# A nanobody against a bacterial dTTP/UTP pyrophosphatase

The target is a bacterial dTTP/UTP pyrophosphatase, an enzyme that cleaves pyrophosphate from these nucleotides. Its site combines an exposed strand, neighbouring helices and a loop.

Target sequence: MSSTPIILASASHRRLDLLKQLGLSVATLNTDIDESKLRAESPQAYAVRMAKEKMNVAEGLCNDSPAILITADTIVVCDNRVIHKPRVKESGLDALLCLSNREHSVFSAVMVSDGRKSEQVLVESKVTFREISIREASAYWRSGEPIGKAGGYAIQGKGAVFITNICGSYSCVMGLPLYETALMLKKFNIDCILDMK

Starting nanobody, 122 residues: QVQLQESGGGLVQAGGSLRLSCAVSGSISNVREAGWYRQAPGKQREFVASITGGGDTYYRDSVKGRFTISRDNAKNTVYLQMNSLKPEDTAVYYCNAEYPDPGLPGFSTNYWGQGTQVTVSS

In silico complex, binder last:
């Protein structure tokens, strides 16, 4: 096993759980950045830039200590528009009703760096929702689950009952695409399969 | 491996102009995106501007209208024209180039330069 620590620079418990699923021992680090989208920036470019800016902060916080850093950003896109994290009931209901009875995209950007080089990926998964009534959307909001979630739902929770199909990967929709992350970690001499105990 | 070397920094008075150059040791015709970041004393590195392989440009709000990013594929060089410079633009400016992985769609590698100092006096 490598003695170099692996650090997830994310406050997301979902991403931490996904990395632990790979058998990795992972420390965490919070990054605070301005998450404002740039004018005329595409949703894809926005997600990639967020992962990069989080990495810039994480590298500064680690100074010259050797570490393998992982950052990510996840967005939900419908009609070429980012469906942001809802903070109030109105926006949470609007998000679900916008996604109702149609397909949307989830983009997850992931970056891995050792301070000297970095690798990144942008992964798209397409998610199809069944029709969601106003009554269902209100009940889902009252559960508290959609608060602070990209697109106003969580695939790993009660939000799963809205999903009829995924074209892509479950882990991408949760916020950290494991296949692609494992491929990038190999470039840093971490093999999630061959290094199993 | 791709190497990036910035030049064109220096000391300039507020309201002045500078043009930064980033010479890339490999072809830039295949970059997904190239750009400029900056780091002021005591601050974290922040995005400034970028240009895609397709020619689309993006700017941080604080520099939009004053800075222009461009590239010359024949010279393998990326430029940042900085006009109407302000003291708050003082920073080390880093060039970045992102190359797509030829065998793994959606993957890419980032390369960084060593940086060039820009100092804007009032």
């Amino acid at each position: 096993m490598s003695s170099t620590p692996i650090i997830l620079a994310s406050a997301s418990h979902r991403r931490l759980d996904l990395l632990k699923q790979l058998g990795l021992s992972v420390a965490t680090l919070n990054t605070d950045i301005d998450e404002s989208k740039l004018r005329a920036e595409s949703p894809q470019a926005y997600a990639v830039r967020m992962a990069k800016e989080k990495m810039n902060v994480a590298e500064g916080l680690c100074n010259d200590s050797p570490a393998i850093l992982i950052t990510a950003d996840t967005i939900v896109v419908c009609d070429n528009r980012v469906i942001h994290k809802p903070r109030v009931k109105e926006s949470g209901l609007d998000a679900l009703l916008c996604l109702s009875n149609r397909e949307h995209s989830v983009f997850s950007a992931v970056m891995v760096s050792d301070g000297r080089k970095s690798e990144q990926v942008l992964v798209e998964s397409k998610v199809t929702f069944r029709e969601i009534s106003i009554r269902e959307a209100s009940a889902y909001w009252r559960s508290g689950e959609p608060i602070g979630k990209a697109g106003g739902y969580a695939i790993q929770g009660k939000g799963a009952v809205f999903i009829t199909n995924i074209c892509g990967s479950y882990s991408c929709v949760m916020g950290l695409p494991l296949y692609e992350t494992a491929l990038m970690l190999k470039k840093f001499n971490i093999d999630c399969i061959l290094d199993m105990k | 491996q791709v190497q990036l070397q910035e030049s064109g920094g220096g000391l300039v008075q507020a309201g002045g102009s500078l043009r930064l150059s980033c010479a890339v040791s490999g072809s830039i015709s295949n970059v997904r995106e190239a750009g400029w970041y900056r780091q002021a004393p005591g601050k974290q590195r922040e995005f400034v501007a970028s240009i895609t392989g397709g020619g689309d440009t993006y700017y941080r709000d604080s520099v939009k209208g004053r800075f222009t990013i461009s590239r010359d594929n024949a010279k393998n060089t990326v430029y940042l024209q900085m006009n109407s410079l302000k003291p708050e633009d003082t920073a080390v400016y880093y060039c970045n180039a992102e190359y797509p992985d030829p065998g793994l769609p959606g993957f890419s590698t980032n390369y960084w330069g060593q940086g060039t100092q820009v100092t804007v006096s009032s």

Numbering runs sequentially along each chain and follows no antibody scheme. All structures and outcomes here are computed predictions, so real binding may differ. Each design makes one substitution in the template, the best nanobody so far.

## CDR2 and a charged contact in CDR3

Does predicted binding survive Y58F in CDR2 intact?

Result: Yes, it is about unchanged, and the template keeps Y58. Both rings lie against target loop residues A40 and E41, so the tyrosine hydroxyl seems dispensable in this template.

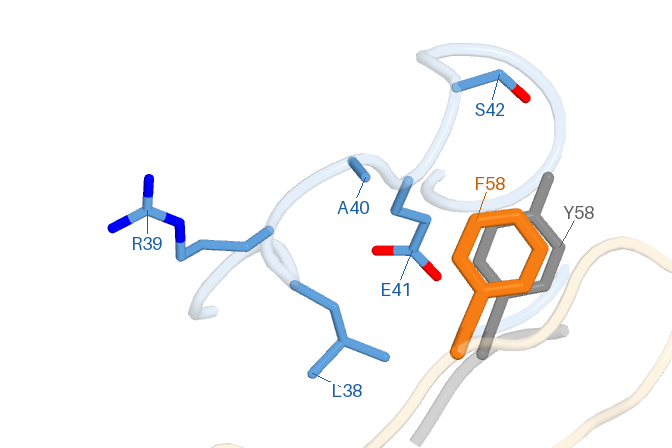
Y58F, with the old side chain in gray, the new one in orange and target residues L38 to S42 in blue. Throughout, dashed lines are the polar contacts of just the one model drawn; the description keeps to bonds found in a majority of the models.

Is it correct to say that D101R in CDR3 is predicted to outperform the template?

Result: No, the two are on par, and D101 stays. Aspartate forms a salt bridge with target K187. Arginine bridges to target E119 instead but brings a positive charge near K187, which probably makes this an even trade.

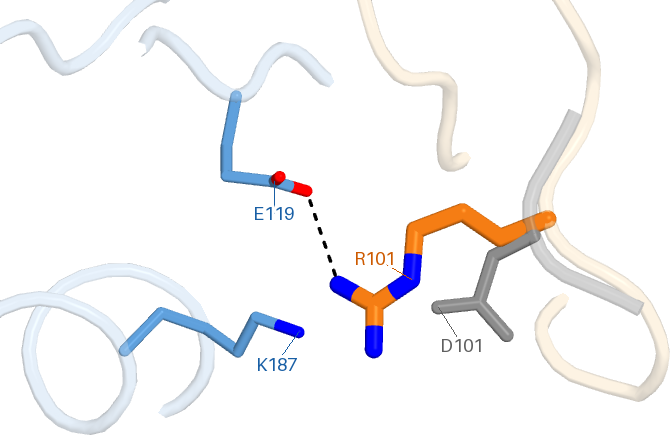
D101R with target E119 and K187.

## CDR3 against the target's strand and helices

Which word fits the predicted binding of F107W: stronger or weaker?

Result: Weaker, by a wide margin. In CDR3, F107 nestles against target V121 on the strand and E180, L183 and M184 on a helix. Tryptophan yields no reliable model of the complex. Its larger ring system may not fit this mostly hydrophobic patch.

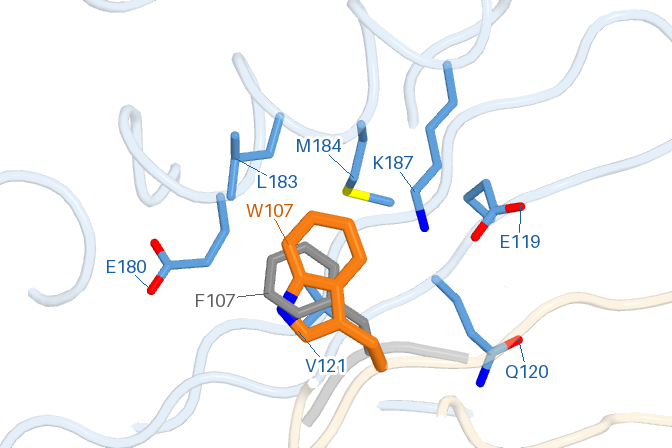
F107W with target residues including V121, E180, L183 and M184.

Is the N110D design predicted to be the better binder?

Result: No, it is predicted to be far worse. In CDR3, N110 hydrogen-bonds to target K52 and Q120, touches M111 and pairs its backbone with that of S118. The aspartate design cannot be placed with confidence. Although a negative charge might seem to suit K52, aspartate lacks the amide's hydrogen-bond donor and is costlier to bury, and either could explain the loss.

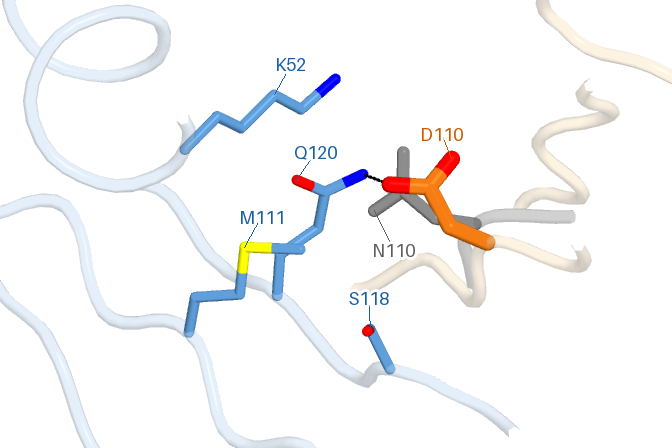
N110D with target K52, M111, S118 and Q120.

What is the verdict on F107E?

Result: Unfavourable, with far weaker predicted binding. No dependable binding arrangement emerges. A carboxylate is probably a poor substitute for the ring among the target's V121, L183 and M184, and target E180 may repel it.

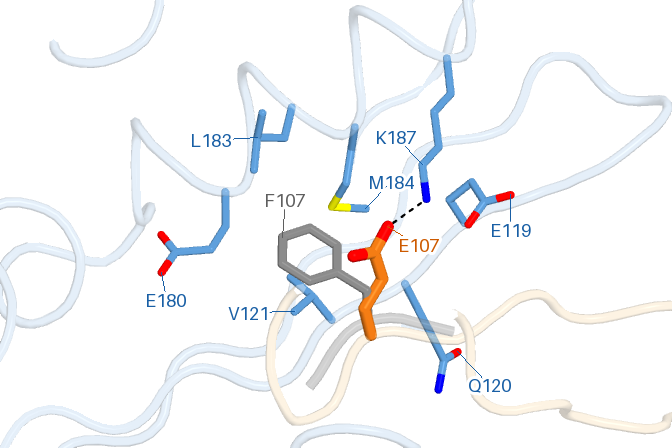
F107E with target residues including V121, E180, M184 and K187.

Would ordering F107L be expected to give a better binder?

Result: No, a worse one is expected, though the drop is smaller than with tryptophan or glutamate. The complex is again too uncertain to show new contacts. Leucine stays hydrophobic but may fill the space less well than a flat ring.

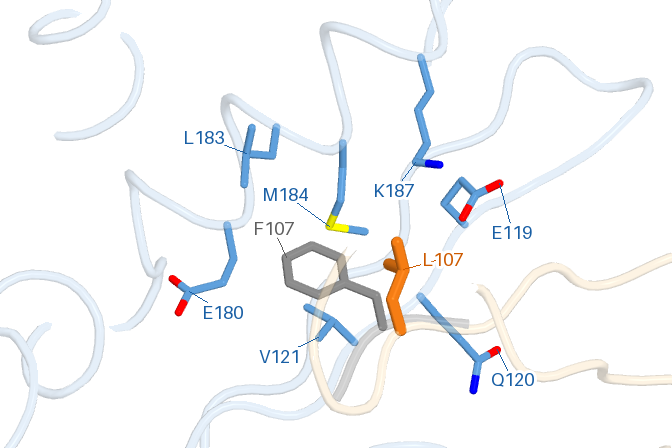
F107L with target residues including V121, L183 and M184.

Does modelled binding come through F107S intact?

Result: No, it weakens greatly, and the nanobody's placement is unreliable. Small, polar serine presumably leaves bare the target surface that F107 covers. The starting nanobody remains the template.

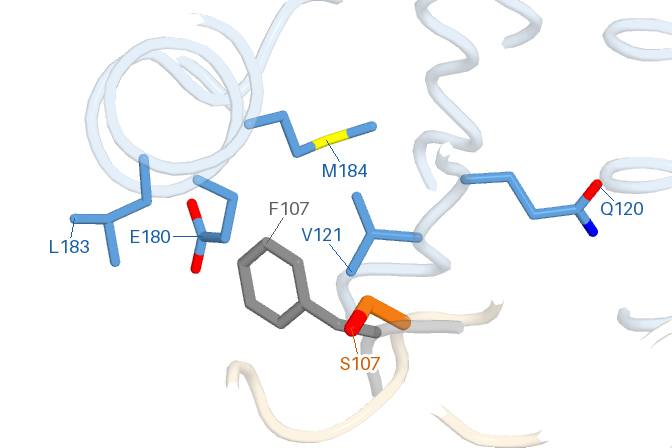
F107S with target Q120, V121, E180, L183 and M184.

## Around target K52 and Q120

Is it fair to say that N96G, at the base of CDR3, beats the template in predicted binding?

Result: No, it is about level, and N96 stays. Glycine gives up the hydrogen bond to target K52 and makes no lasting contact. Binder N110 also loses its bond to K52 but gains one to target S118, while binder R45 and F47 lose contact with target N56 and L38, respectively. The contacts do not explain why these losses cost so little.

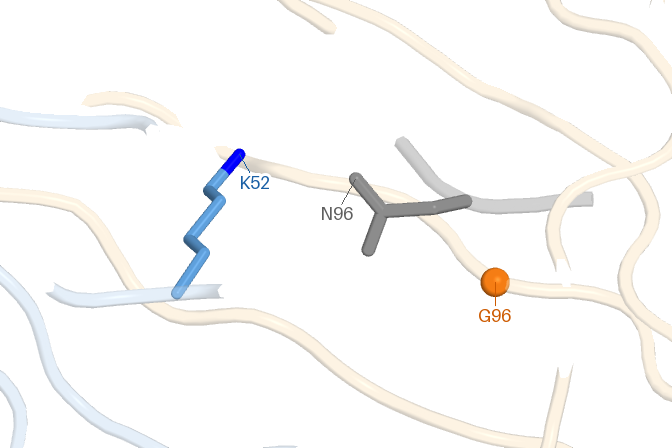
N96G with target K52.

Is predicted binding stronger or weaker with S108A in CDR3?

Result: Stronger, and this design becomes the template. Alanine keeps serine's backbone hydrogen bond with target Q120 and also packs against that residue, while binder E98 gains packing against target K52. The backbone supplies the polar bond here, so a methyl group may suit the spot better than a hydroxyl.

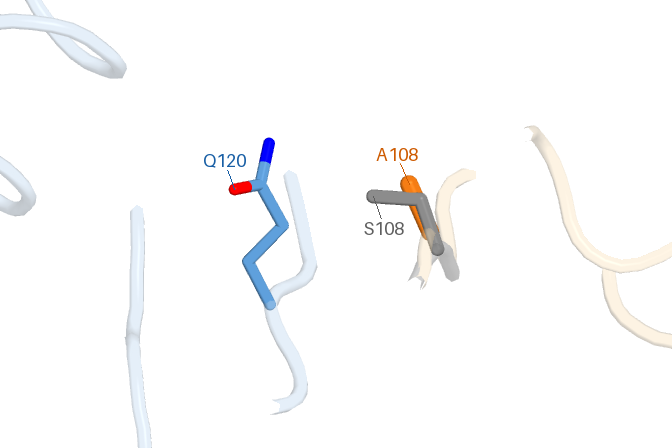
S108A with target Q120.

## The CDR2 edge and the CDR3 loop

Is Y59V in CDR2 predicted to improve on the S108A template?

Result: Yes, it is predicted better, and the template now carries S108A and Y59V. Tyrosine and valine both merely graze target L38, so direct contacts do not explain the gain.

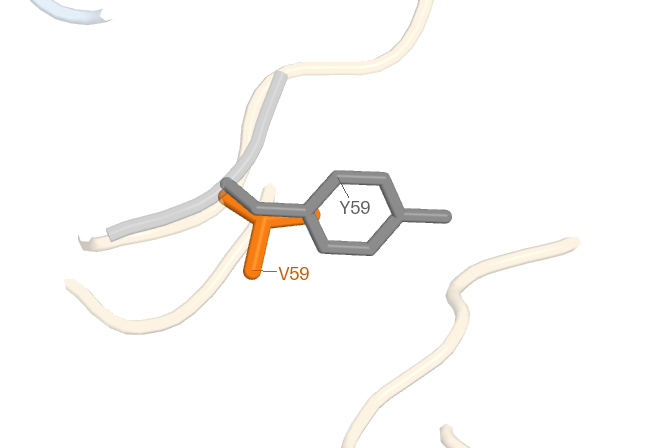
Y59V, with no target residue near enough to be drawn.

How does the prediction judge F107I?

Result: Unfavourably, with far weaker binding expected. Isoleucine still meets target V121, L183 and M184, but touches E119 in place of E180. Binder G106 loses its backbone bond with target L122, binder A108 stops packing against target Q120, and binder D101 comes near the like-charged target E119. Branching close to the backbone may disturb the pairing of CDR3 with the strand.

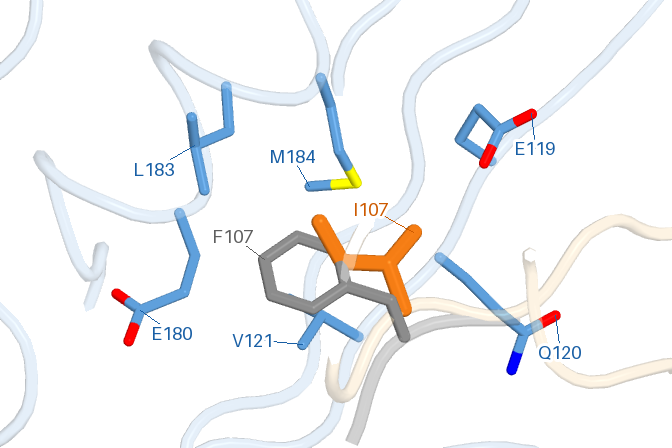
F107I with target E119, Q120, V121, E180, L183 and M184.

Would D101R, made on the current template, be expected to give a better binder?

Result: No, an equivalent one is expected, so D101 stays. The salt bridge again moves from target K187 to E119. Arginine now also packs against K187, but their like charges may offset any benefit.

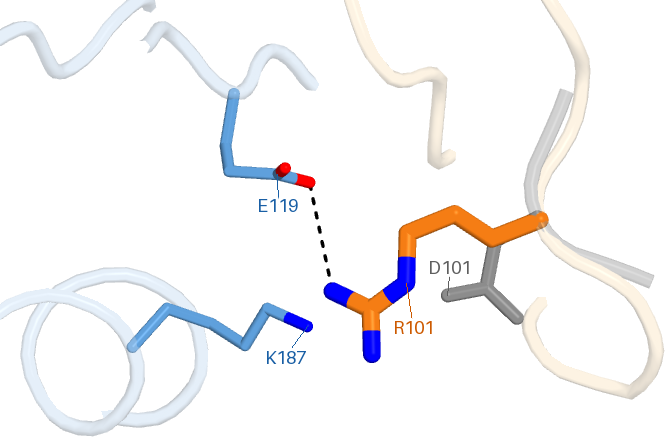
D101R beside target E119 and K187.

Does predicted binding survive Y58F now that V59 and A108 are present?

Result: No, it weakens sharply. In this template both tyrosine and phenylalanine rest against target E41 alone, so the contacts offer no explanation. The same substitution is neutral in the starting nanobody, which shows that an outcome need not transfer between templates.

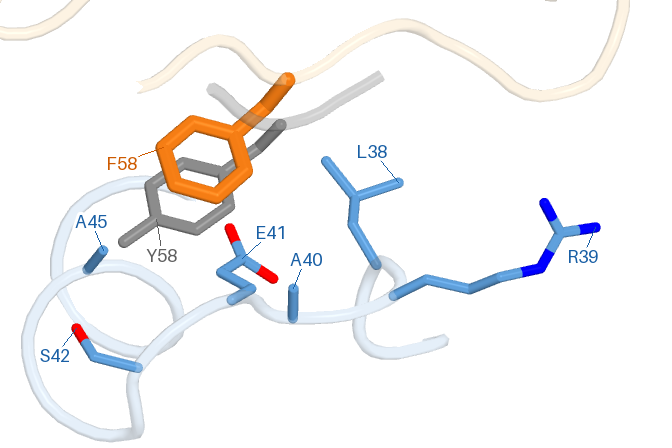
Y58F with target L38 to S42 and A45.

Is it correct to expect G106L in CDR3 to outperform the template?

Result: No, it underperforms in the prediction. The backbone bond with target L122 persists, but leucine adds no packing. Binder T109 and W112 lose their packing against target E119 and K52, respectively, and binder D101 approaches the negative E119. Glycine's flexibility may help the loop settle along the strand.

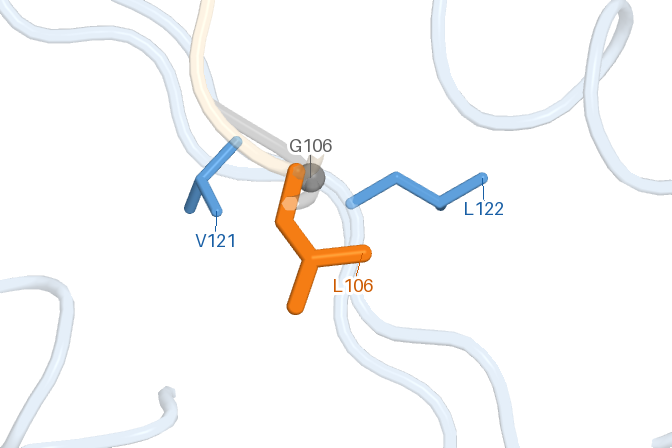
G106L with target V121 and L122.

## The target's loop, K52 and Q120

Stronger or weaker: which describes the predicted binding of Y58V?

Result: Much stronger, and Y58V joins the template. Where tyrosine meets only target E41, valine fits against L38, A40 and E41. Binder Q44 gains a hydrogen bond to the backbone of target D32, and binder N96 and N110 gain packing against target K52 and S118, respectively. A compact side chain may let the nanobody seat more closely than either aromatic ring allows.

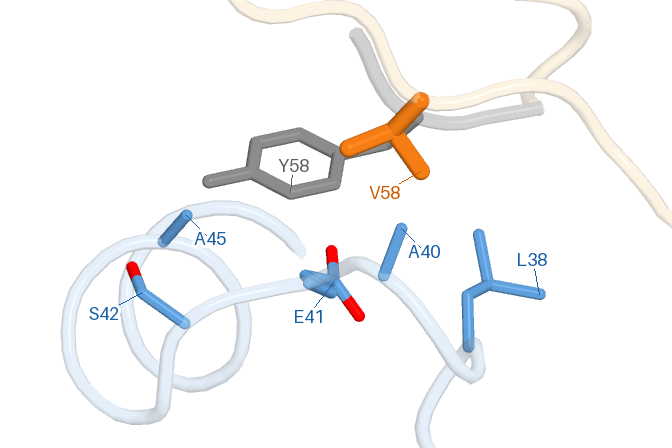
Y58V with target L38, A40, E41, S42 and A45.

Is the N96Q design predicted to bind better than this template?

Result: No, it is predicted worse. Asparagine both hydrogen-bonds to and packs against target K52, whereas glutamine hardly touches it. Binder E98 gains packing against K52, but binder Y37 and W112 lose theirs, and binder V58 loses contact with target A40. The longer amide seems to fit poorly among the residues surrounding the lysine.

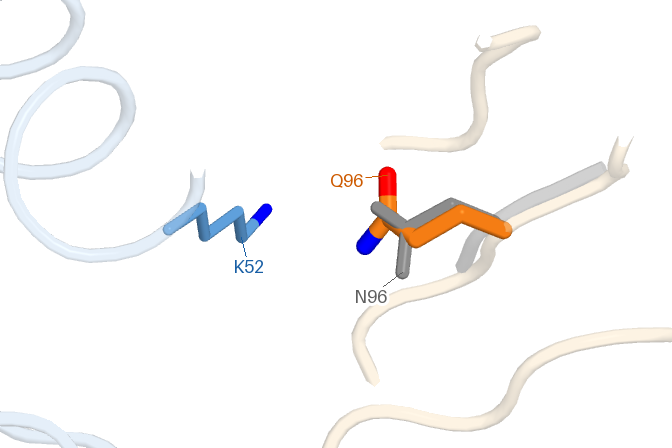
N96Q with target K52.

What is the verdict on R32Q in CDR1?

Result: Neutral. Predicted binding is about the same, and the template keeps R32. Both side chains only brush target Q120, so the charge here appears to matter little.

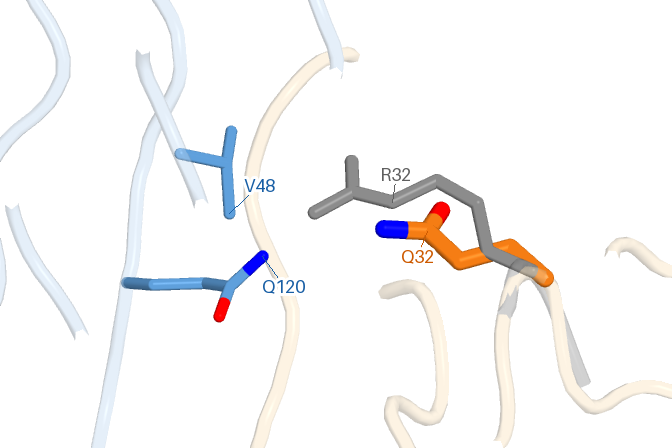
R32Q with target V48 and Q120.

Would ordering N96M be expected to deliver a better binder?

Result: No, a far worse one is predicted. Methionine keeps only a marginal contact with target K52 in place of asparagine's bond and packing. Binder Y37 loses its packing against K52, binder N110 its bond to K52, and binder Q44 its bond to target D32. Since glycine is tolerated, albeit in an earlier template, excess length is a likelier cause than the missing asparagine bond alone.

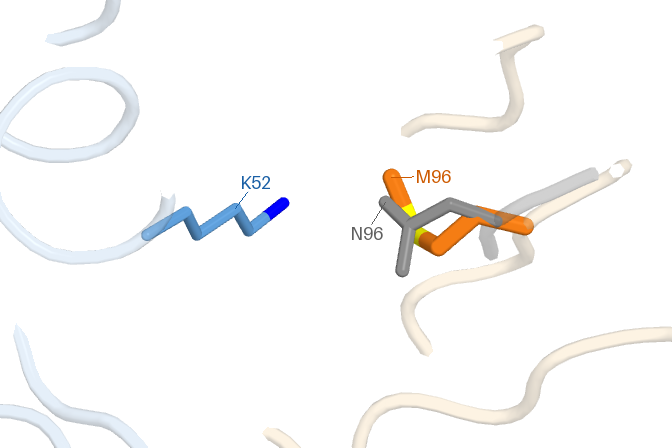
N96M with target K52.

## What the target wants from a binder

The best design carries Y58V, Y59V and S108A. It is predicted to bind far better than the starting nanobody, and its interface is modelled with confidence.

Final sequence: QVQLQESGGGLVQAGGSLRLSCAVSGSISNVREAGWYRQAPGKQREFVASITGGGDTVVRDSVKGRFTISRDNAKNTVYLQMNSLKPEDTAVYYCNAEYPDPGLPGFATNYWGQGTQVTVSS

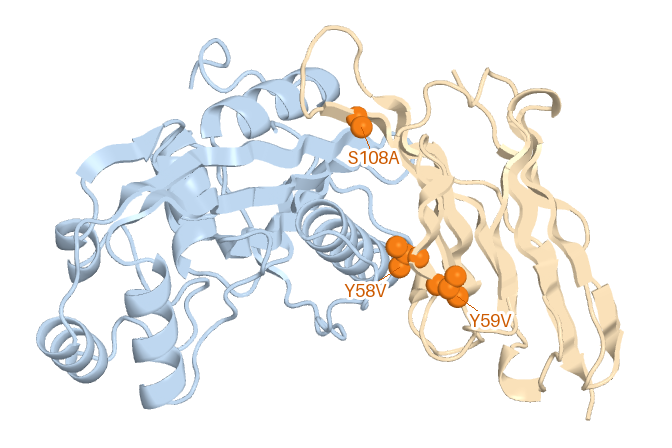
The final complex, with the target in pale blue, the binder in pale orange and the side chains from Y58V, Y59V and S108A as orange spheres.

The predictions favour a CDR3 that runs along the target's strand, with binder G106, A108 and N110 making backbone bonds to target L122, Q120 and S118. They prefer glycine to leucine at 106, alanine to serine at 108 and a neutral amide to a carboxylate at 110. Binder position 107 wants phenylalanine against target V121, L183 and M184, as every larger, aliphatic, polar or charged replacement tried fares worse.

Target K52 is held by a salt bridge from binder E98, hydrogen bonds from N96 and N110, and packing from framework Y37 and W112. The predictions favour keeping position 96 short and avoiding glutamine or methionine there.

In CDR2 they favour valine over an aromatic ring at 58, against the target's loop, and valine at 59 for less clear reasons. Charge appears more negotiable at binder positions 32 and 101, where the substitutions tried leave predicted binding about the same.